The starting design is a 119-residue nanobody that sits with its CDR1 and CDR3 loops against a RICIN domain-containing protein from Streptomyces.

Target sequence: MRINTARIAKVLGTAALAPVLALTMTTAAHADGDVHWVHRDSGKALMVTWAGNHPDDVTVSYSSDVWTQWHDVHQGDGSWLEKSSADTGYCLTAYTDHDAYMEPCSGNNWQRWDEISVGGGNWKLRNRQTRECLDSNGNSVYMHECNDGNKYQLWY

Starting nanobody: QVQLQESGGGLVQSGGSLRLSCAASRNILSRWNMGWYRQAPGNQRELVASISSGGSTNYVDSVKGRFTISRDIAENTVYLQMNSLNPEDTAVYYCKGSKINGYETVEYWGKGTQVTVSS

Every structure and binding outcome here is an in silico prediction, not a measurement. Residues are numbered sequentially along each chain, without an antibody numbering scheme.

In the binder's CDR1, R26 meets target Y95, D99 and Y101, while N27 and S30 hydrogen-bond to target D56. Binder R31 lies against target D56, D57 and Y101 and pairs with D99. In CDR3, K99 forms salt bridges with target D57 and D99, Y103 rests among target H98, Y142 and H144, and Y108 hydrogen-bonds to target D97. Each step makes substitutions in the running best, initially this nanobody.

What does R31G/Y108R do?

It underperforms the starting design in silico, and no reliable pose emerges. Glycine removes the arginine that paired with target D99, while R108 replaces the tyrosine bonded to target D97. Either change could be responsible.

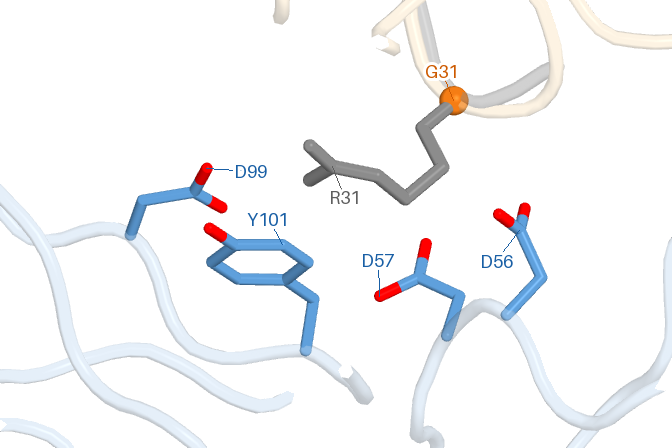
R31G laid onto the earlier pose near target D56, D57, D99 and Y101, with the old side chain gray, the new residue orange and target residues blue. The close-ups each come from a single predicted structure, whose polar contacts are dashed; the discussion ignores those that don't recur across predictions.

How does S30K/Y108D fare?

Predicted affinity decreases, and the binder's placement is uncertain. Lysine may be a poor replacement for the small serine bonded to target D56, and D108 would bring a negative charge toward target D97, possibly repelling it.

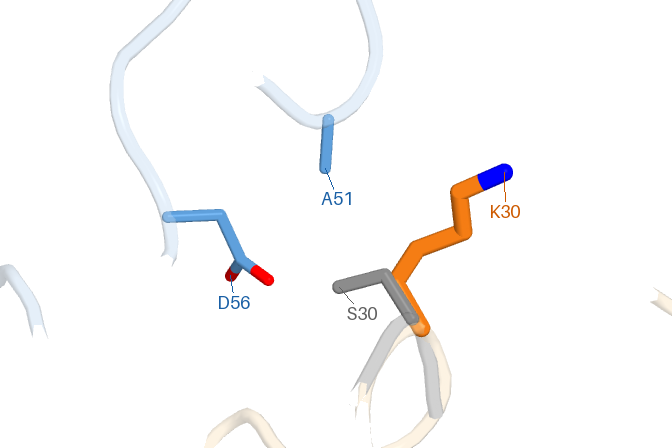
S30K beside target A51 and D56.

What comes of R26S/G102T?

The result is a predicted loss, with no dependable pose. Serine cannot reproduce the salt bridge from binder R26 to target D99. Binder G102 bonded through its backbone to target N137, an arrangement that a branched threonine might distort.

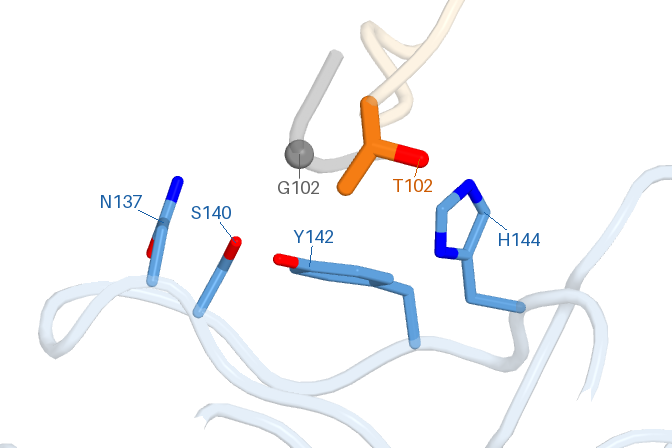
G102T laid onto the earlier pose near target N137, S140, Y142 and H144.

What happens with E104Y/T105D in CDR3?

Predicted affinity increases, making this the running best. Binder E104 only grazed target H98, whereas Y104 packs against target H98 and Y142 and hydrogen-bonds to H144. Position 105 makes no lasting contact either way. Elsewhere, binder R26 gains packing against target Y101, and binder N101 loses its bond to the backbone of target D97. A polar ring plausibly suits this aromatic patch, although the step does not separate the substitutions.

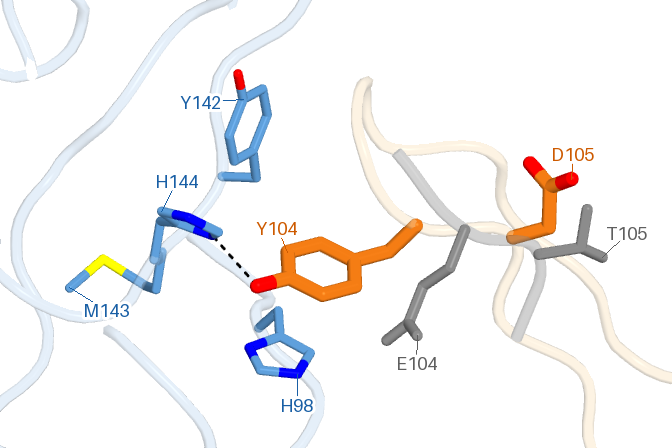
E104Y/T105D with target H98, Y142, M143 and H144.

Does R26K make a difference?

It scores about level with the running best, so R26 stays. Lysine keeps the packing against target Y95 and Y101 and the hydrogen bond to Y101, while its salt bridge goes to target E103 instead of D99. Either long, positive side chain appears to serve here.

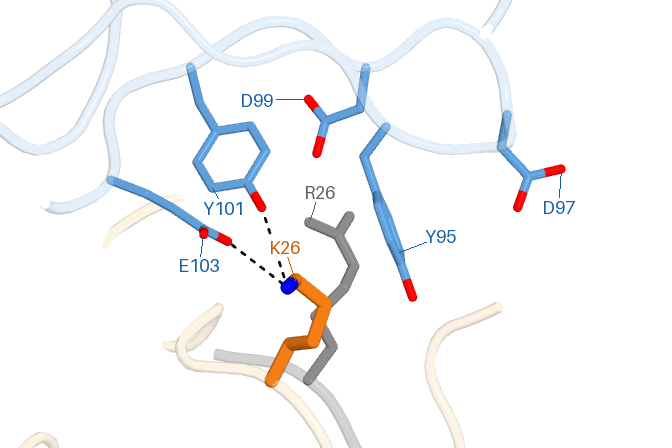
R26K among target Y95, D97, D99, Y101 and E103.

Where does R31G/Y103F land?

It scores far below the running best and cannot be placed with confidence. Phenylalanine retains the ring that lay against target Y142 and H144, dropping only the hydroxyl, while glycine gives up all of the side-chain contacts of binder R31. R31G has now appeared in two losses, which makes it a suspect without isolating its effect.

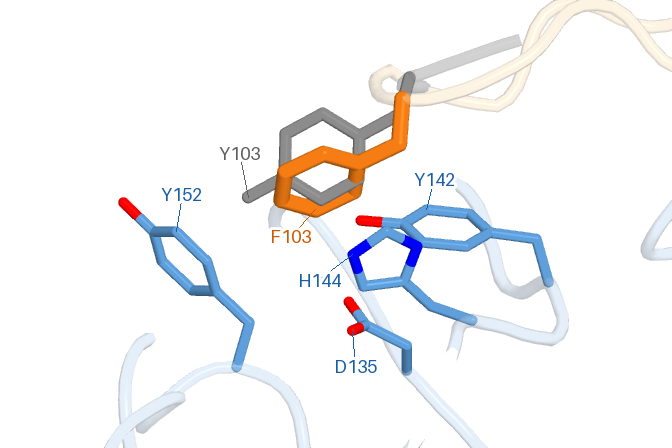
Y103F with target D135, Y142, H144 and Y152.

What is the effect of S30D/Y104K?

The predicted loss is large, and the pose is unresolved. Aspartate would put a like charge beside target D56, where serine offered a hydrogen bond. Lysine removes the ring that rested against target H98 and Y142. Both loops may therefore suffer.

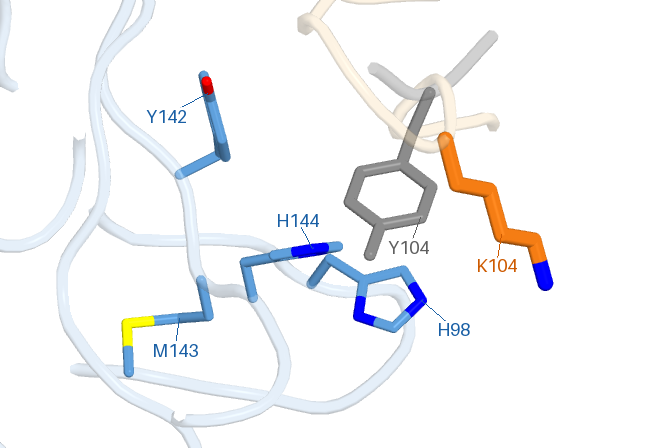
Y104K near target H98, Y142, M143 and H144.

How does R26G/G102S compare?

It underperforms by a wide margin in silico, leaving no trustworthy pose. Glycine at 26 has nothing to lay against target Y95 and Y101 and no charge for D99. Serine at 102 might also disturb the backbone bond that the running best makes to target S140.

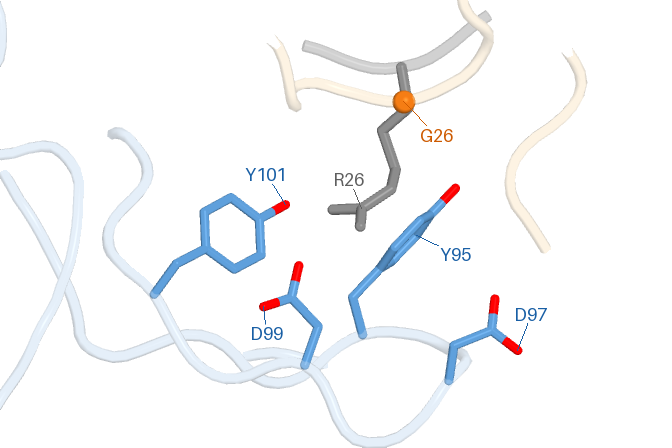
R26G with target Y95, D97, D99 and Y101.

What does Y104I do on its own?

Predicted affinity decreases. The variant's placement is unclear, but isoleucine has neither a flat ring for target H98 and Y142 nor a hydroxyl for target H144. This lone substitution suggests that hydrophobic bulk is not enough at 104.

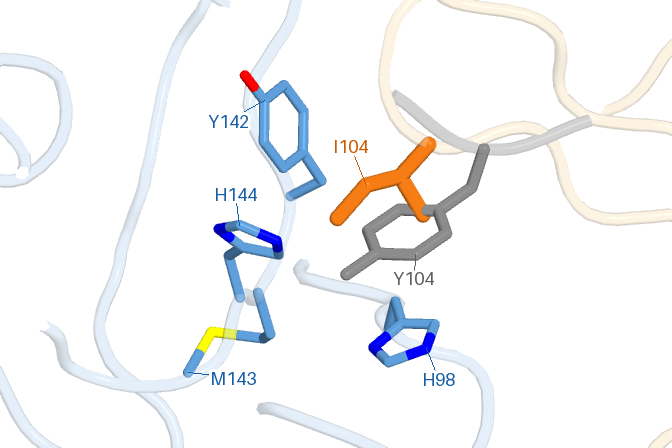
Y104I beside target H98, Y142, M143 and H144.

What follows from N33D/I100N?

It brings a predicted gain, and both substitutions are carried forward. Neither position 33 in CDR1 nor position 100 in CDR3 touches the target consistently, before or after. Binder R26 gains a salt bridge to target E103, so the loops may settle differently, but contacts at the substituted positions do not explain the gain.

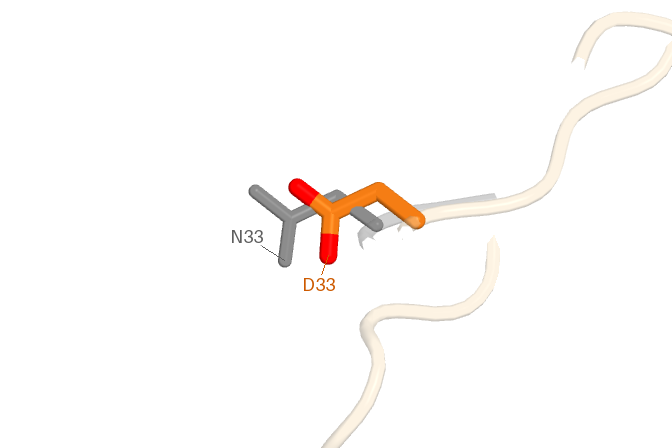
N33D, with no target residue close enough to be drawn.

How does the design respond to Y104E/Y108F?

It scores below the running best. Binder Y104 packed against target H98 and bonded to H144, whereas glutamate merely brushes H98. F108 still lies against target D97 but lacks the hydroxyl to hydrogen-bond with it. Binder R31 gains a salt bridge to target D56, apparently too little to compensate.

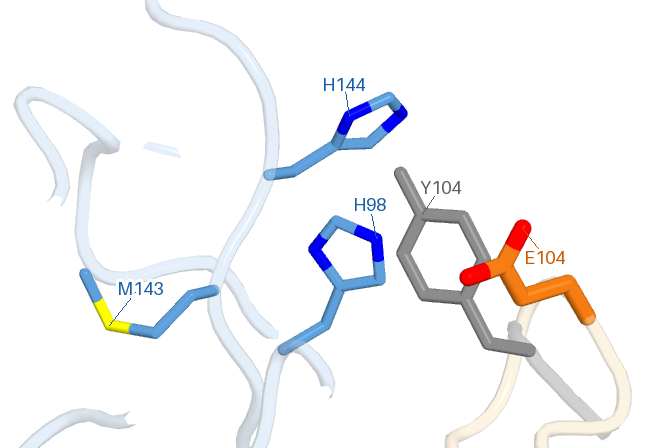
Y104E near target H98, M143 and H144.

What about L29V in CDR1?

It outperforms the running best in silico and takes its place. Neither leucine nor valine holds a contact with the target, but their neighbors change partners. Binder R26 trades its salt bridge with target E103 for bridges to D97 and D99, and binder N27 regains a hydrogen bond to target D56. The smaller side chain may help CDR1 sit against these aspartates.

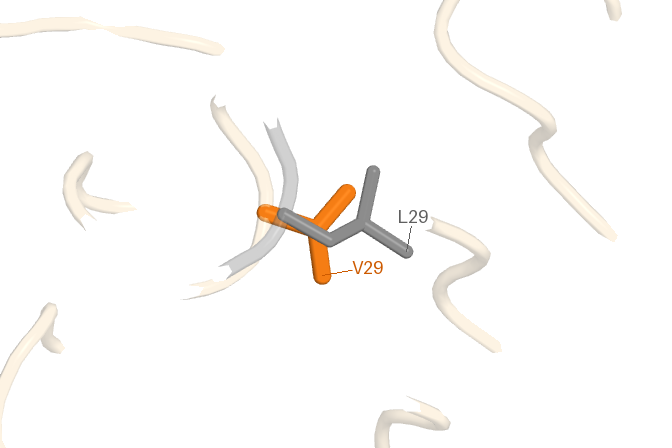
L29V, with no target residue near enough to show.

What results from R26M/W32N?

Predicted affinity decreases sharply, and no convincing pose is found. Methionine is long but neutral, so it cannot keep the salt bridges to target D97 and D99. Asparagine replaces the broad ring of binder W32, which by now rests against target D97. The cost could lie in charge, packing or both.

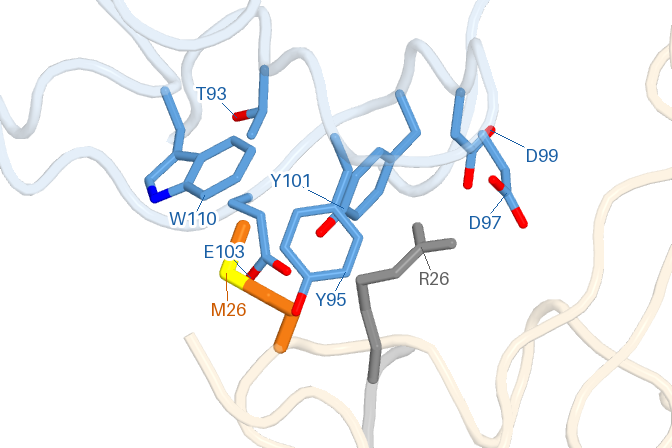
R26M with target residues including Y95, D97, D99, Y101 and E103.

How does Y104P turn out?

It scores far below the running best. Proline keeps neither the packing against target H98 nor the hydrogen bond to H144, and it may also constrain the CDR3 backbone. Binder N27 and V106 pick up packing against target Y101 and D97, respectively, without making up the difference.

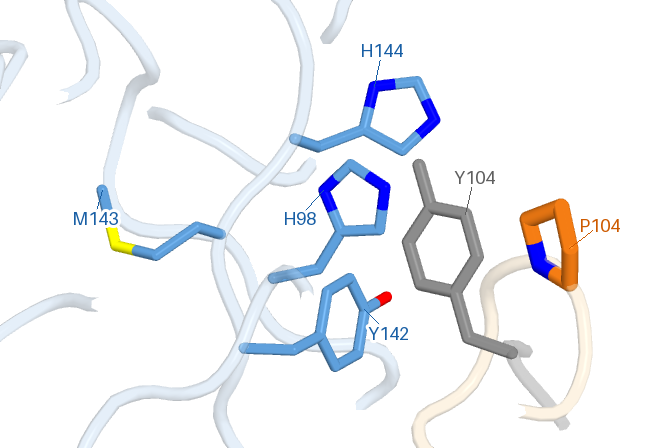
Y104P with target H98, Y142, M143 and H144.

What does S30K/Y104H bring?

It brings a large predicted loss, which the local contacts do not explain. In place of serine's hydrogen bond, K30 forms a salt bridge with target D56 and packs against A51 and D56. H104 still packs against target H98 and hydrogen-bonds to both H98 and H144.

The cost may lie elsewhere. Although binder V106 gains packing against target D97, binder R26 loses its bridge to target D97 and its packing against Y101, and binder Q1 loses a backbone bond to target Y95. An attractive new contact need not improve the whole interface.

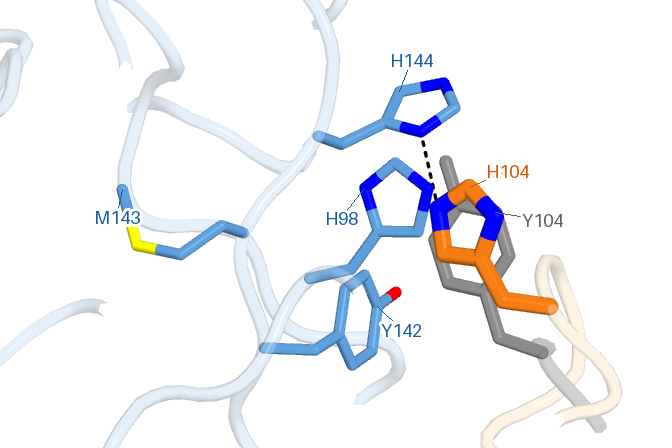
Y104H beside target H98, Y142, M143 and H144.

Which design comes out best overall?

The nanobody carrying L29V/N33D/I100N/E104Y/T105D scores far above the start, and its interface is predicted with moderate confidence.

Its sequence is: QVQLQESGGGLVQSGGSLRLSCAASRNIVSRWDMGWYRQAPGNQRELVASISSGGSTNYVDSVKGRFTISRDIAENTVYLQMNSLNPEDTAVYYCKGSKNNGYYDVEYWGKGTQVTVSS

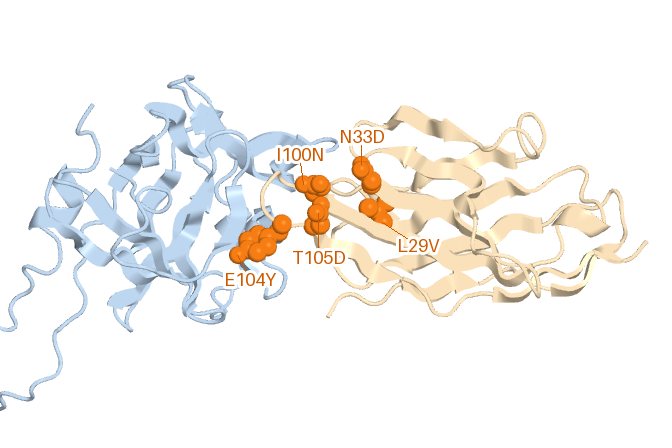
The whole final complex, with the target pale blue, the binder pale orange and side chains that differ from the start as orange spheres.

What does this target want from a binder?

The predictions favor positive and hydrogen-bonding side chains facing the target's acidic D56, D57, D97 and D99. Binder R26, R31 and K99 supply the charge, and N27, S30 and Y108 supply hydrogen bonds. Position 26 also lies against target Y95 and Y101, and a long, positive residue seems to suit it, with lysine matching arginine when tried.

Against target H98, Y142 and H144, they favor tyrosines at binder positions 103 and 104, offering both a ring and a hydroxyl. The evidence is clearest at 104, where isoleucine and proline each lower predicted affinity alone. Residues without direct contacts matter too: V29 and the D33/N100 pair are favored, perhaps for shaping the loops.

The predictions also discourage removing the charge at 26 or 31, putting a charge at 30, enlarging G102 or replacing Y108, although each of those changes was tried only alongside another substitution.